# Minibinder mutations against a rubrerythrin-domain protein

The target is a rubrerythrin diiron-binding domain-containing protein from the Bacteroidota/Chlorobiota group, and the sequence used may represent just one domain. The site is a largely helical face that mixes aromatic, aliphatic and charged side chains, together with the C-terminal tail.

Target sequence: MRNFSLQRVLDIAIKAEEKGMQVYEKLAEKFSNKPEMAEAFSLLARDEQIHLSQFMQLKNSLEAKDISFDEVNSELLSQIGLERYFDKFASIDDNVLEILKLAYEFEKDTYLFYSAVRDVVGENEILNSIIAIEKSHMVKLFNYILSEQKFRGIADKF

Starting binder, 88 residues in four helices: MKSLKEIYKEAYEEAKEIAKRLAEQGIKSESFRLAKEAIKAIEEDGELDRYYVDFVLVMLADASDDEAEARKLRRIIRALDEAIEEEQ

This is the structural model for those sequences.
């Protein structure tokens, strides 16, 4: 599809974290009268803010080094689009289960995207920490989805 | 063309083979434990759940100590996501 410089890839990650933080802040406010959900989204927003700072730090660190970008799965990287998820979050109603599913999908896509970045840059302490936290977000959201489905008697079967 | 159900079934069968290899290798990570629990839940239910299969694939990708295997799993996950988007 397109060739990506590492700097552009890191800019995409920074934008994803910034928009994710904004989405979760709005969700925490939206569910202010559902304390468990509001707290969950507030924690996600805080972690996204930390990741924003960490990616900025990573970008500055990697600018001091030449990094080959010839092994990147550029099609996967080009499909991480914040406006896709941002638009969906903006138009979604107060259905807790659907919001949790969308959040899970967003966190999964960031996990996959950041893992692809690690494939390019190699092992990196900052990046490893970010990826581990994205995984923990997925696990938490998966458990919230399962809990909500059990209360509603709904499964997403084929 | 393959149905969404068929695509998920194929991905799940691949995931089970990878889980067997990780067990043989003695992998003990939390991600592998979570993958095994999700596989057990799928097998006990007898029907595929989209989110359970997806979760298994992601946890196995995180648990794998083989870079090529992890990349394969991530490509499978992306293919499933694309198939879902095409159905919508």
């Amino acid at each position: 599809m397109r060739n990506f410089s590492l700097q552009r890839v890191l800019d995409i990650a920074i934008k994803a974290e910034e928009k994710g933080m904004q989405v979760y802040e709005k969700l925490a406010e939206k569910f202010s009268n559902k304390p468990e959900m509001a707290e969950a989204f507030s924690l996600l927003a805080r972690d996204e803010q930390i990741h924003l700072s960490q990616f900025m730090q990573l970008k500055n660190s990697l600018e001091a080094k030449d990094i080959s970008f010839d092994e990147v799965n550029s099609e996967l990287l080009s499909q991480i689009g914040l406006e896709r998820y941002f638009d969906k979050f903006a138009s979604i109603d107060d259905n807790v289960l659907e919001i949790l599913k969308l959040a899970y999908e967003f966190e999964k896509d960031t996990y996959l995207f950041y893992s692809a970045v690690r494939d390019v840059v190699g092992e990196n302490e900052i990046l490893n920490s970010i990826i581990a936290i994205e995984k923990s977000h997925m696990v938490k959201l998966f458990n919230y989805i399962l809990s909500e489905q059990k209360f509603r008697g709904i499964a997403d079967k084929f | 063309m393959k149905s969404l159900k068929e695509i998920y079934k194929e991905a799940y069968e691949e995931a089970k083979e990878i889980a067997k290899r990780l067990a043989e290798q003695g992998i003990k990570s939390e991600s592998f434990r979570l993958a095994k629990e999700a596989i057990k839940a799928i097998e006990e239910d007898g029907e595929l759940d989209r989110y359970y299969v997806d979760f298994v694939l992601v946890m196995l990708a995180d648990a794998s100590d083989d870079e090529a295997e992890a990349r394969k799993l991530r490509r499978i996950i992306r293919a499933l996501d694309e198939a879902i988007e095409e159905e919508q």

All structures and binding effects here come from computation rather than experiment. Mutations are always in the binder, and residues numbered above 100 always belong to the target.

At the start, the binder's third helix lies along Tyr104, Lys108, Tyr111, Lys135, Met138, Val139 and Phe142. Its fourth helix reaches Leu112, Ser115 and Asp119, while its first helix and the loop before the third meet the tail, Asp156 to Phe158. Each variant is built on, and compared with, the best design so far, called the current lead.

## V58I + I77T

If the binder takes on V58I + I77T, its engagement with the target will likely be enhanced. In the third helix, Ile58 keeps valine's contacts with Lys108, Tyr111 and Met138, and its extra carbon extends to Leu112. In the fourth, the smaller Thr77 lets go of Leu112 but stays against Lys108. The pair may share this surface more comfortably, though neither mutation is isolated. This variant becomes the current lead.

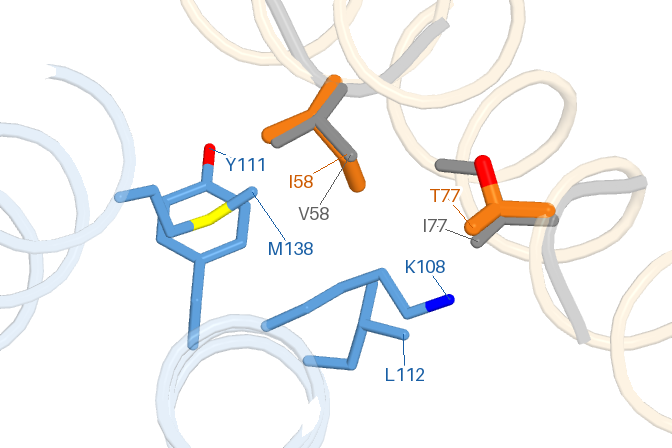
V58I + I77T beside target Lys108, Tyr111, Leu112 and Met138, with old side chains in gray, new ones in orange and target residues in blue. Throughout, dashed lines are the polar contacts of just the one model drawn; the discussion ignores those that don't recur across predictions.

## L48I + R71L + T77G + R78K

The binding outlook for L48I + R71L + T77G + R78K is likely negative. Loop residue 48 still meets Phe158, but the fourth helix changes partners. Leu71 gives up Asp119, and Gly77 has no side chain to rest on Lys108. Lys78 leaves Leu112 for the target's Ile80 and a salt bridge with Asp109, at the price of approaching the target's positive Arg84. Lost packing, and glycine's tendency to destabilize helices, may outweigh the new charge pairing. The current lead stays.

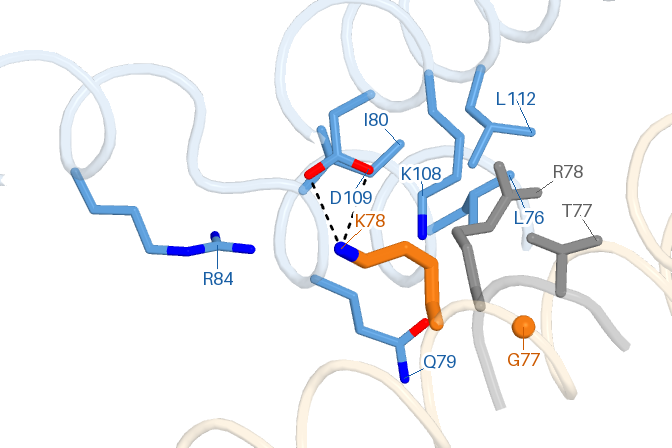
R78K and T77G near target Ile80, Arg84, Lys108, Asp109 and Leu112.

## Y8V + E47Q + Y51E + F55M

For the Y8V + E47Q + Y51E + F55M variant, binding to the target probably deteriorates. In the third helix, Tyr51 lies against Lys101, Tyr104 and Asp156 and hydrogen-bonds to Glu105. Glu51 keeps Tyr104 but puts a negative charge beside Glu105, a plausible penalty. Met55 holds Phe142 while trading Val139 for Phe158. Val8, in the first helix, loses Phe158, and Gln47 drops a faint contact with Lys157. None is kept.

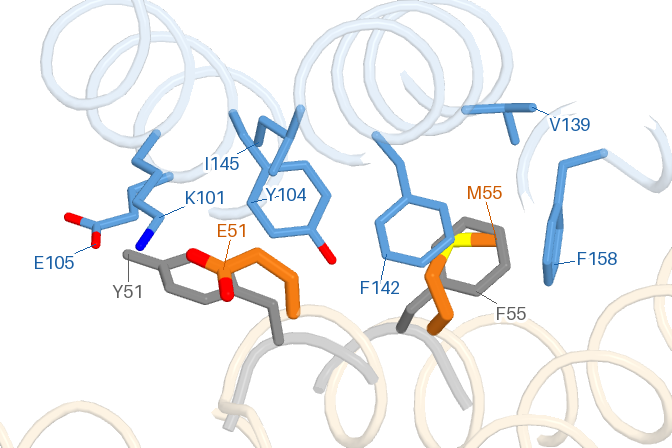
Y51E and F55M among target Lys101, Tyr104, Glu105, Val139, Phe142 and Phe158.

## E47L + I58V

If the binder takes on E47L + I58V, its engagement with the target will likely be severely impaired. Loop residue Leu47 only grazes Leu146 and the tail, so it gains little burial in return for the lost charge. Val58 falls short of Leu112, and the binder's Arg74 loses Ser115 and its salt bridge with Asp119. These losses may contribute, but they do not clearly explain so large a drop. The current lead stands.

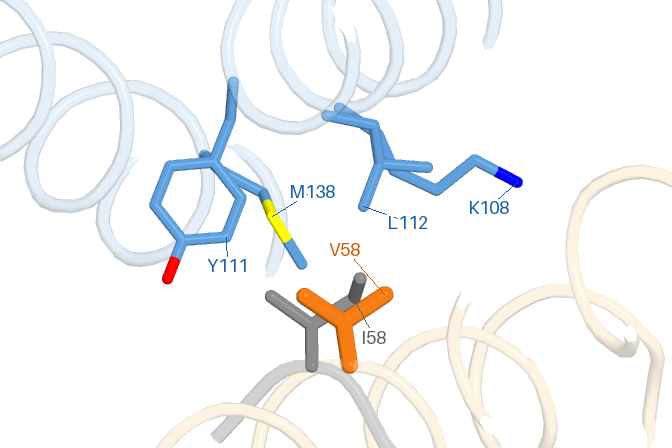
I58V against target Lys108, Tyr111, Leu112 and Met138.

## L48Y + I58V

The binding outlook for L48Y + I58V is likely negative. Leu48 rests on Phe158, whereas the larger tyrosine merely brushes it and Lys157. Val58 again gives up Leu112, and the binder's Arg74 slips off Ser115. Looser packing at both the tail and the helical face could account for the decline. Neither mutation is carried forward.

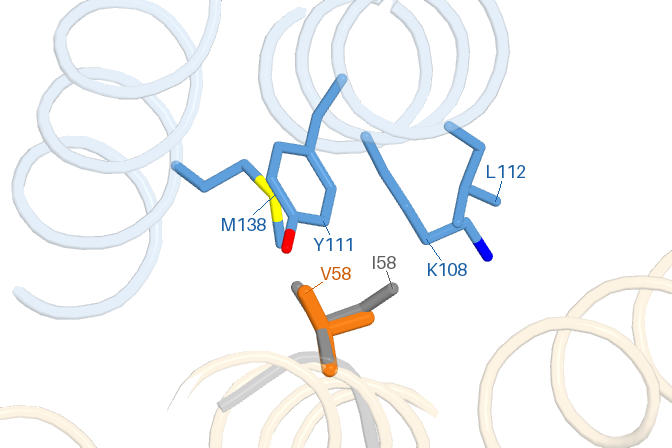
I58V with target Lys108, Tyr111, Leu112 and Met138 around it.

## Y8H + L22Q + D49N + I58V

For the Y8H + L22Q + D49N + I58V variant, binding to the target probably weakens. His8 preserves the contact with Phe158, residue 49 skims the tail in either form, and first-helix residue 22 stays clear of the target. Val58 loses Leu112, although neighboring binder residues gain some packing. The contacts leave the cause unclear, and replacing Leu22 with a polar residue could also affect the binder's own fold. The current lead is unchanged.

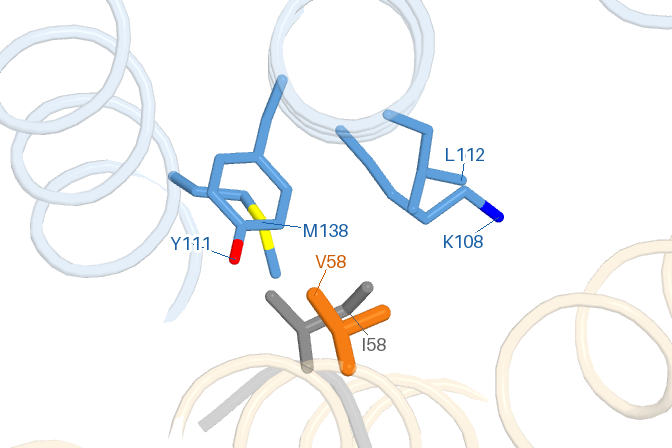
I58V near target Lys108, Tyr111, Leu112 and Met138.

## D62N + R74E

If the binder takes on D62N + R74E, its engagement with the target will likely be greatly impaired. Asp62, in the third helix, forms a salt bridge with Lys135; asparagine can hydrogen-bond to it and to Tyr111 but has no charge to offer. In the fourth helix, Glu74 keeps Leu112 while losing Ser115 and arginine's salt bridge with Asp119. The binder's Ser31 and Met59 also part from Lys135. Removing both charge pairs is a plausible cause, though their shares cannot be separated. The variant is dropped.

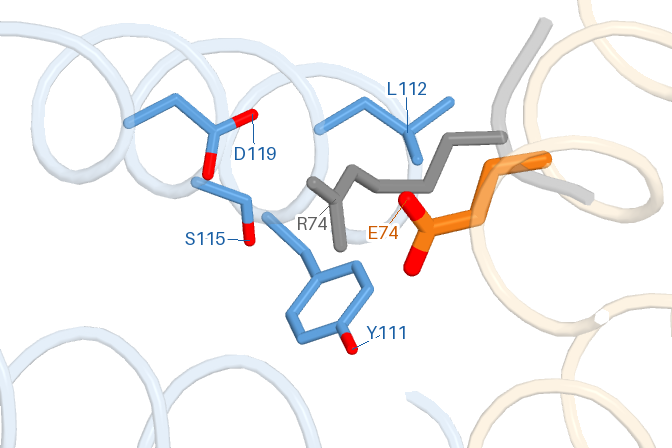
R74E facing target Tyr111, Leu112, Ser115 and Asp119.

## L48E + F55H + A61M + R71D

The binding outlook for L48E + F55H + A61M + R71D is likely negative. Glu48 retains Phe158, and Met61 reaches from the third helix to Leu112, which the binder's Arg74 vacates. His55 keeps Val139 and Phe142 and adds a hydrogen bond to Tyr104, but it is more polar than phenylalanine on an oily patch. Asp71 places a negative charge near Asp119. That polarity and repulsion may cancel the added contacts and more. The current lead holds.

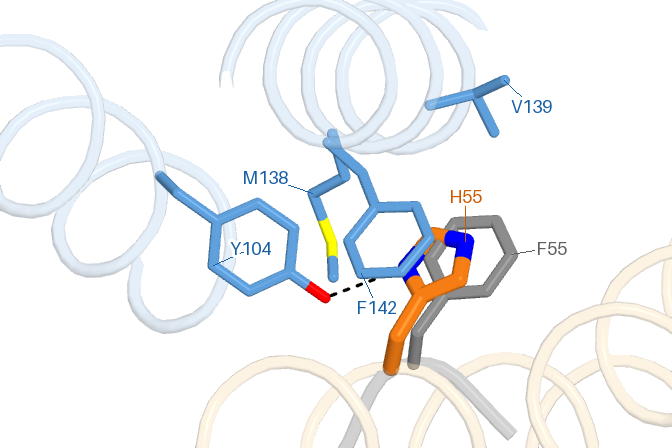
F55H beside target Tyr104, Met138, Val139 and Phe142.

## L48F + R50L + F55I + M59K

For the L48F + R50L + F55I + M59K variant, binding to the target probably deteriorates sharply. The modelled placement is too uncertain to read new contacts from. In the current lead, Leu48 meets Phe158, Arg50 pairs with Glu105, Phe55 covers Val139 and Phe142, and Met59 lies on Lys135 and Val139. Removing a charge partner and an aromatic ring while introducing lysine near Lys135 could unsettle the whole third helix. All four are discarded.

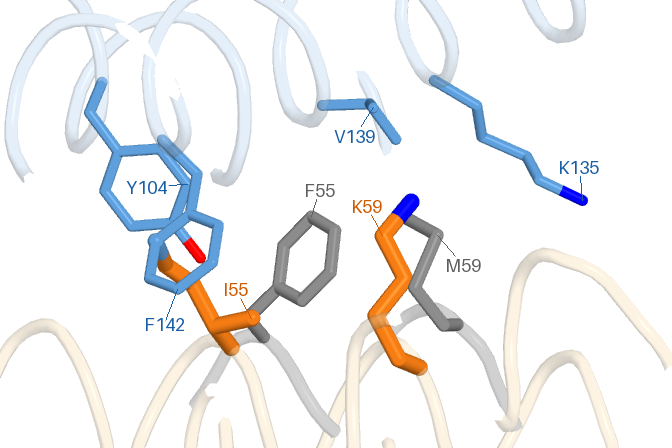
F55I and M59K with target Tyr104, Lys135, Val139 and Phe142.

## S31M + E67Q

If the binder takes on S31M + E67Q, its engagement with the target will likely be strongly impaired. Ser31, in the second helix, hydrogen-bonds to Lys135, while the bulkier methionine makes only glancing contact with Lys135 and Val139. Nearby, the binder's Met59 loses Lys135 and its Asp62 loses the hydrogen bond to Tyr111. Gln67 removes a like-charge approach between the fourth helix and Glu123, which should be harmless, so disruption around Lys135 is the likelier explanation. The current lead remains.

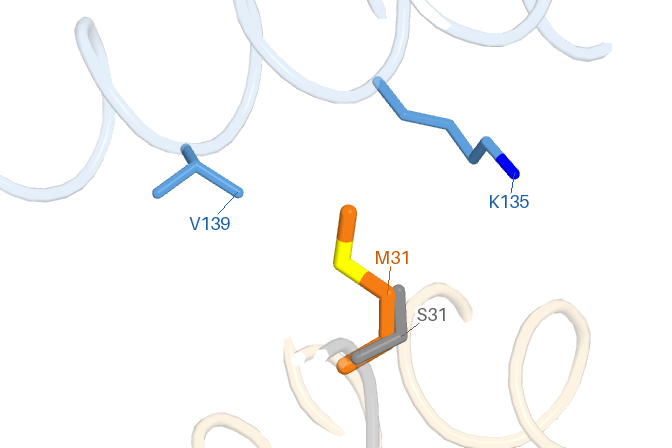
S31M next to target Lys135 and Val139.

## Y52E + R71Y

The binding outlook for Y52E + R71Y is likely neutral. In the third helix, Glu52 keeps tyrosine's contact with Phe142 but loses Leu146. Tyr71 sits more loosely against Asp119 than arginine does, and the binder's Leu48 gains a backbone hydrogen bond to Phe158. Neither original side chain appears essential, unless the new bond masks a loss. With no clear gain, the current lead is retained.

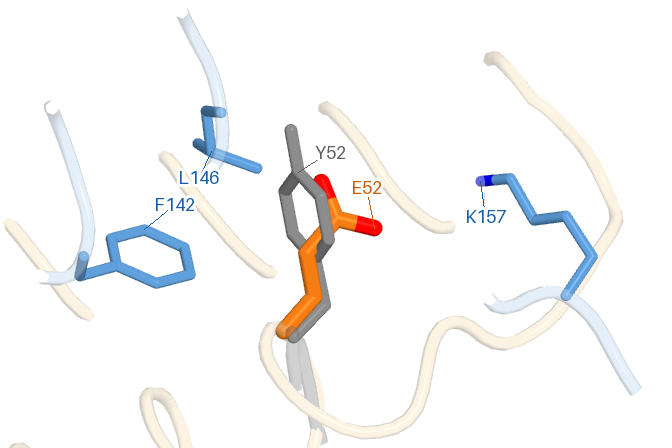
Y52E near target Phe142, Leu146 and Lys157.

## E47Q + I58W

For the E47Q + I58W variant, binding to the target probably deteriorates substantially. Gln47 settles against Lys157, and Trp58 touches the same residues as isoleucine: Lys108, Tyr111, Leu112 and Met138. Further along the helix, however, the binder's Arg50 and Tyr51 both lose their polar links to Glu105, with Arg50 turning to Asp156. Tryptophan may be too large for its slot and shift the helix, since having the same neighbors does not guarantee the same fit. Neither mutation is kept.

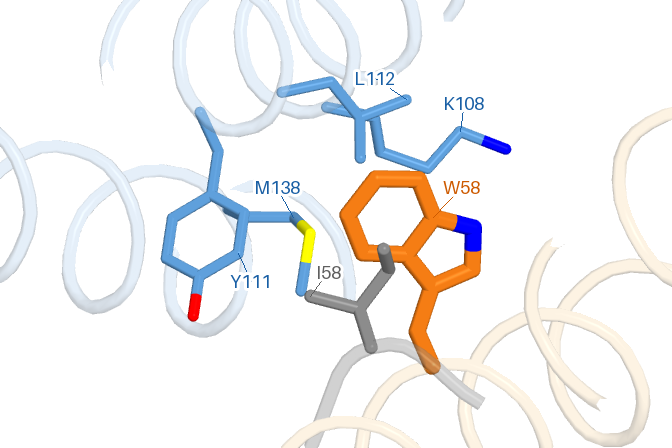
I58W among target Lys108, Tyr111, Leu112 and Met138.

## E47I + Y51F + Y52F + D81E

If the binder takes on E47I + Y51F + Y52F + D81E, its engagement with the target will likely be impaired. Ile47 lies against Lys157, and Phe52 preserves tyrosine's contacts. Phe51 has no hydroxyl for Glu105 and moves toward Phe142, while the binder's Arg50 switches from Glu105 to Asp156. In the fourth helix, the longer Glu81 loses aspartate's salt bridge with Lys108 and sits near both Glu105 and Asp109. That uncompensated negative charge is a reasonable suspect. The current lead stays.

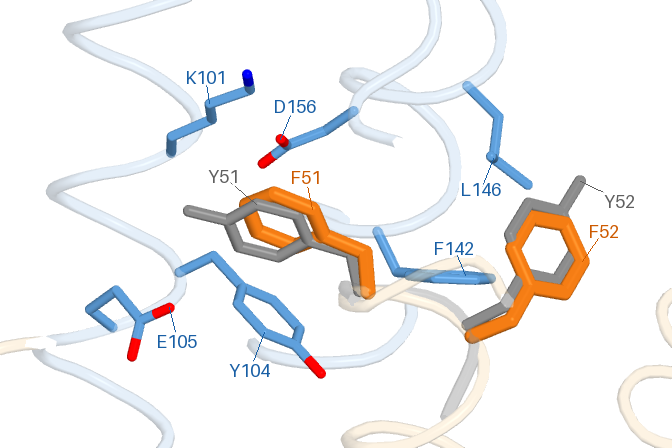
Y51F and Y52F around target Tyr104, Glu105, Phe142 and Leu146.

## K5D + Y51F

The binding outlook for K5D + Y51F is likely neutral. Asp5, in the first helix, no longer reaches Phe158. Phe51 gives up Lys101, Asp156 and the hydrogen bond to Glu105, but keeps Tyr104 and gains Phe142 and Ile145. The salt bridges from binder Arg50 and Asp62 also disappear, so new hydrophobic packing may be offsetting polar losses. This suggests that Y51F alone does not explain the previous variant's decline. The current lead is not replaced.

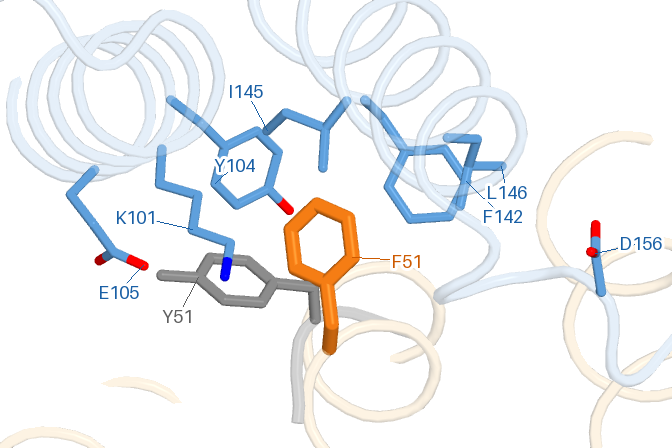
Y51F amid target Lys101, Tyr104, Glu105, Phe142 and Ile145.

## S31A + Y51L + M59I + R78Y

For the S31A + Y51L + M59I + R78Y variant, binding to the target probably worsens. Ala31 cannot hydrogen-bond to Lys135, and the branched Ile59 only skims the Lys135 and Val139 surface that methionine covers. Leu51 loses the bond to Glu105 but finds Phe142 and Ile145, much as phenylalanine does. Tyr78 keeps Leu112 and adds the target's Leu76 and Ile80. The weakened hold around Lys135 may outweigh these gains, and the variant is set aside.

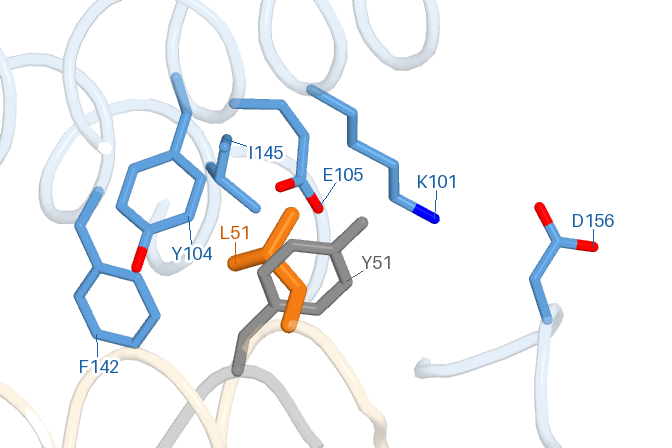
Y51L with target Lys101, Tyr104, Glu105, Phe142 and Ile145.

## Y52S + D54T + I58V + R78V

If the binder takes on Y52S + D54T + I58V + R78V, its engagement with the target will likely be enhanced. Ser52 largely withdraws from Phe142 and Leu146. Thr54 loses aspartate's salt bridge with Lys108 but still leans on that residue and hydrogen-bonds to Tyr104. Val58 keeps only Tyr111 and Met138, while Val78 moves from Leu112 to the target's Leu76 and Ile80, a natural match for a nonpolar side chain.

The backbone at binder Tyr51 and Phe55 now hydrogen-bonds to Tyr104, although Tyr51 loses its bond to Glu105. Smaller side chains may let the third helix seat better, but no single mutation can be credited. I58V also appears in three variants predicted to bind less well, so its effect may depend on its companions. This variant becomes the current lead.

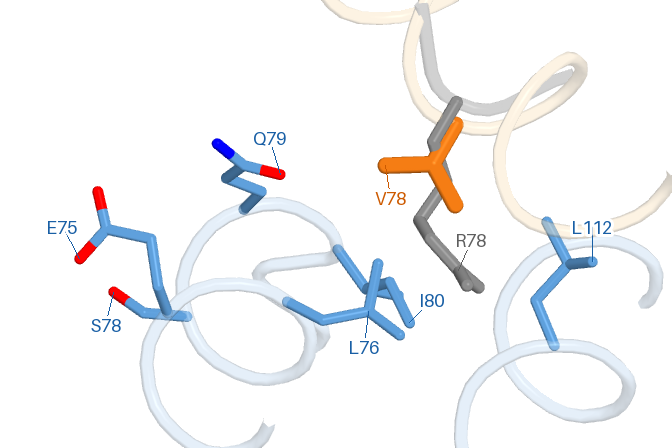
R78V beside target Leu76, Gln79, Ile80 and Leu112.

## E47Q + D49S + R50F + F55V

The binding outlook for E47Q + D49S + R50F + F55V is likely strongly negative. Gln47 keeps Lys157, but Ser49 loses the salt bridge that Asp49 makes with it in the current lead. Phe50 spreads over Tyr104, Glu105 and Lys108, giving up Phe158 and arginine's charge pairing with Glu105. Val55 no longer reaches Val139, and the binder's Asp62 loses its hydrogen bond to Tyr111. Weaker charge pairing combined with thinner central packing could explain the fall. The current lead stands.

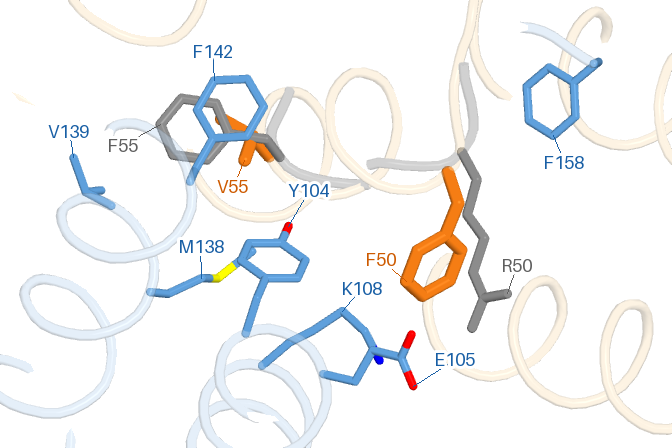
F55V and R50F among target Tyr104, Glu105, Lys108, Val139, Phe142 and Phe158.

## The final design

The best design overall is the Y52S + D54T + I58V + R78V variant. Position 58 is back to its original valine, so the net change from the start is Y52S + D54T + I77T + R78V. It is predicted to bind better than the starting binder, and its interface is modelled with confidence.

Final sequence: MKSLKEIYKEAYEEAKEIAKRLAEQGIKSESFRLAKEAIKAIEEDGELDRYSVTFVLVMLADASDDEAEARKLRRITVALDEAIEEEQ

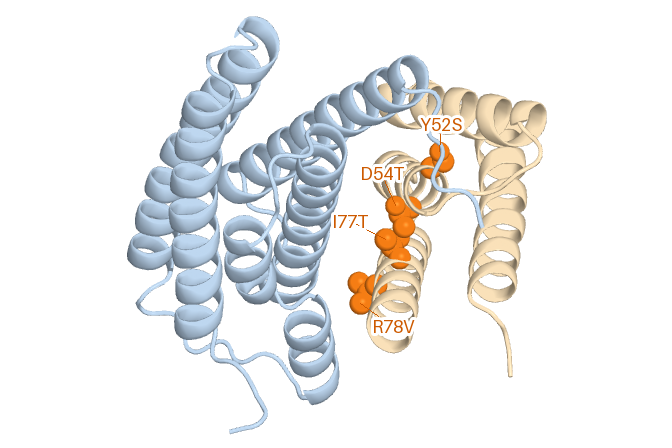
The whole final complex, with the target in pale blue, the binder in pale orange and side chains that differ from the start as orange spheres.

## What this target wants from a binder

The predictions favor a helix laid closely along Tyr104, Tyr111, Met138, Val139 and Phe142. On the binder, that means an aromatic residue at 51, threonine or aspartate at 54 to hydrogen-bond to Tyr104, phenylalanine at 55, and valine or isoleucine at 58. Every variant that replaces Phe55 is predicted to bind less well, though each carries other mutations too. Position 52 does not appear to need a large side chain.

Around this core, the predictions favor keeping binder Ser31, Met59 and Asp62 gathered at Lys135. They also favor complementary charges: binder Arg50 with Glu105, Arg74 with Asp119, Asp81 with Lys108, and acidic residues at 45 and 49 with Lys157. On the fourth helix, the best design sets Thr77 against Leu112 and a compact nonpolar residue at 78 against the target's Leu76 and Ile80.

The predictions argue against tryptophan at 58, methionine at 31, glycine at 77, and new or longer acidic side chains facing Glu105, Asp109 or Asp119. Because every variant combines mutations, these preferences are inferences about combinations, and whether any of the designs really binds remains unknown.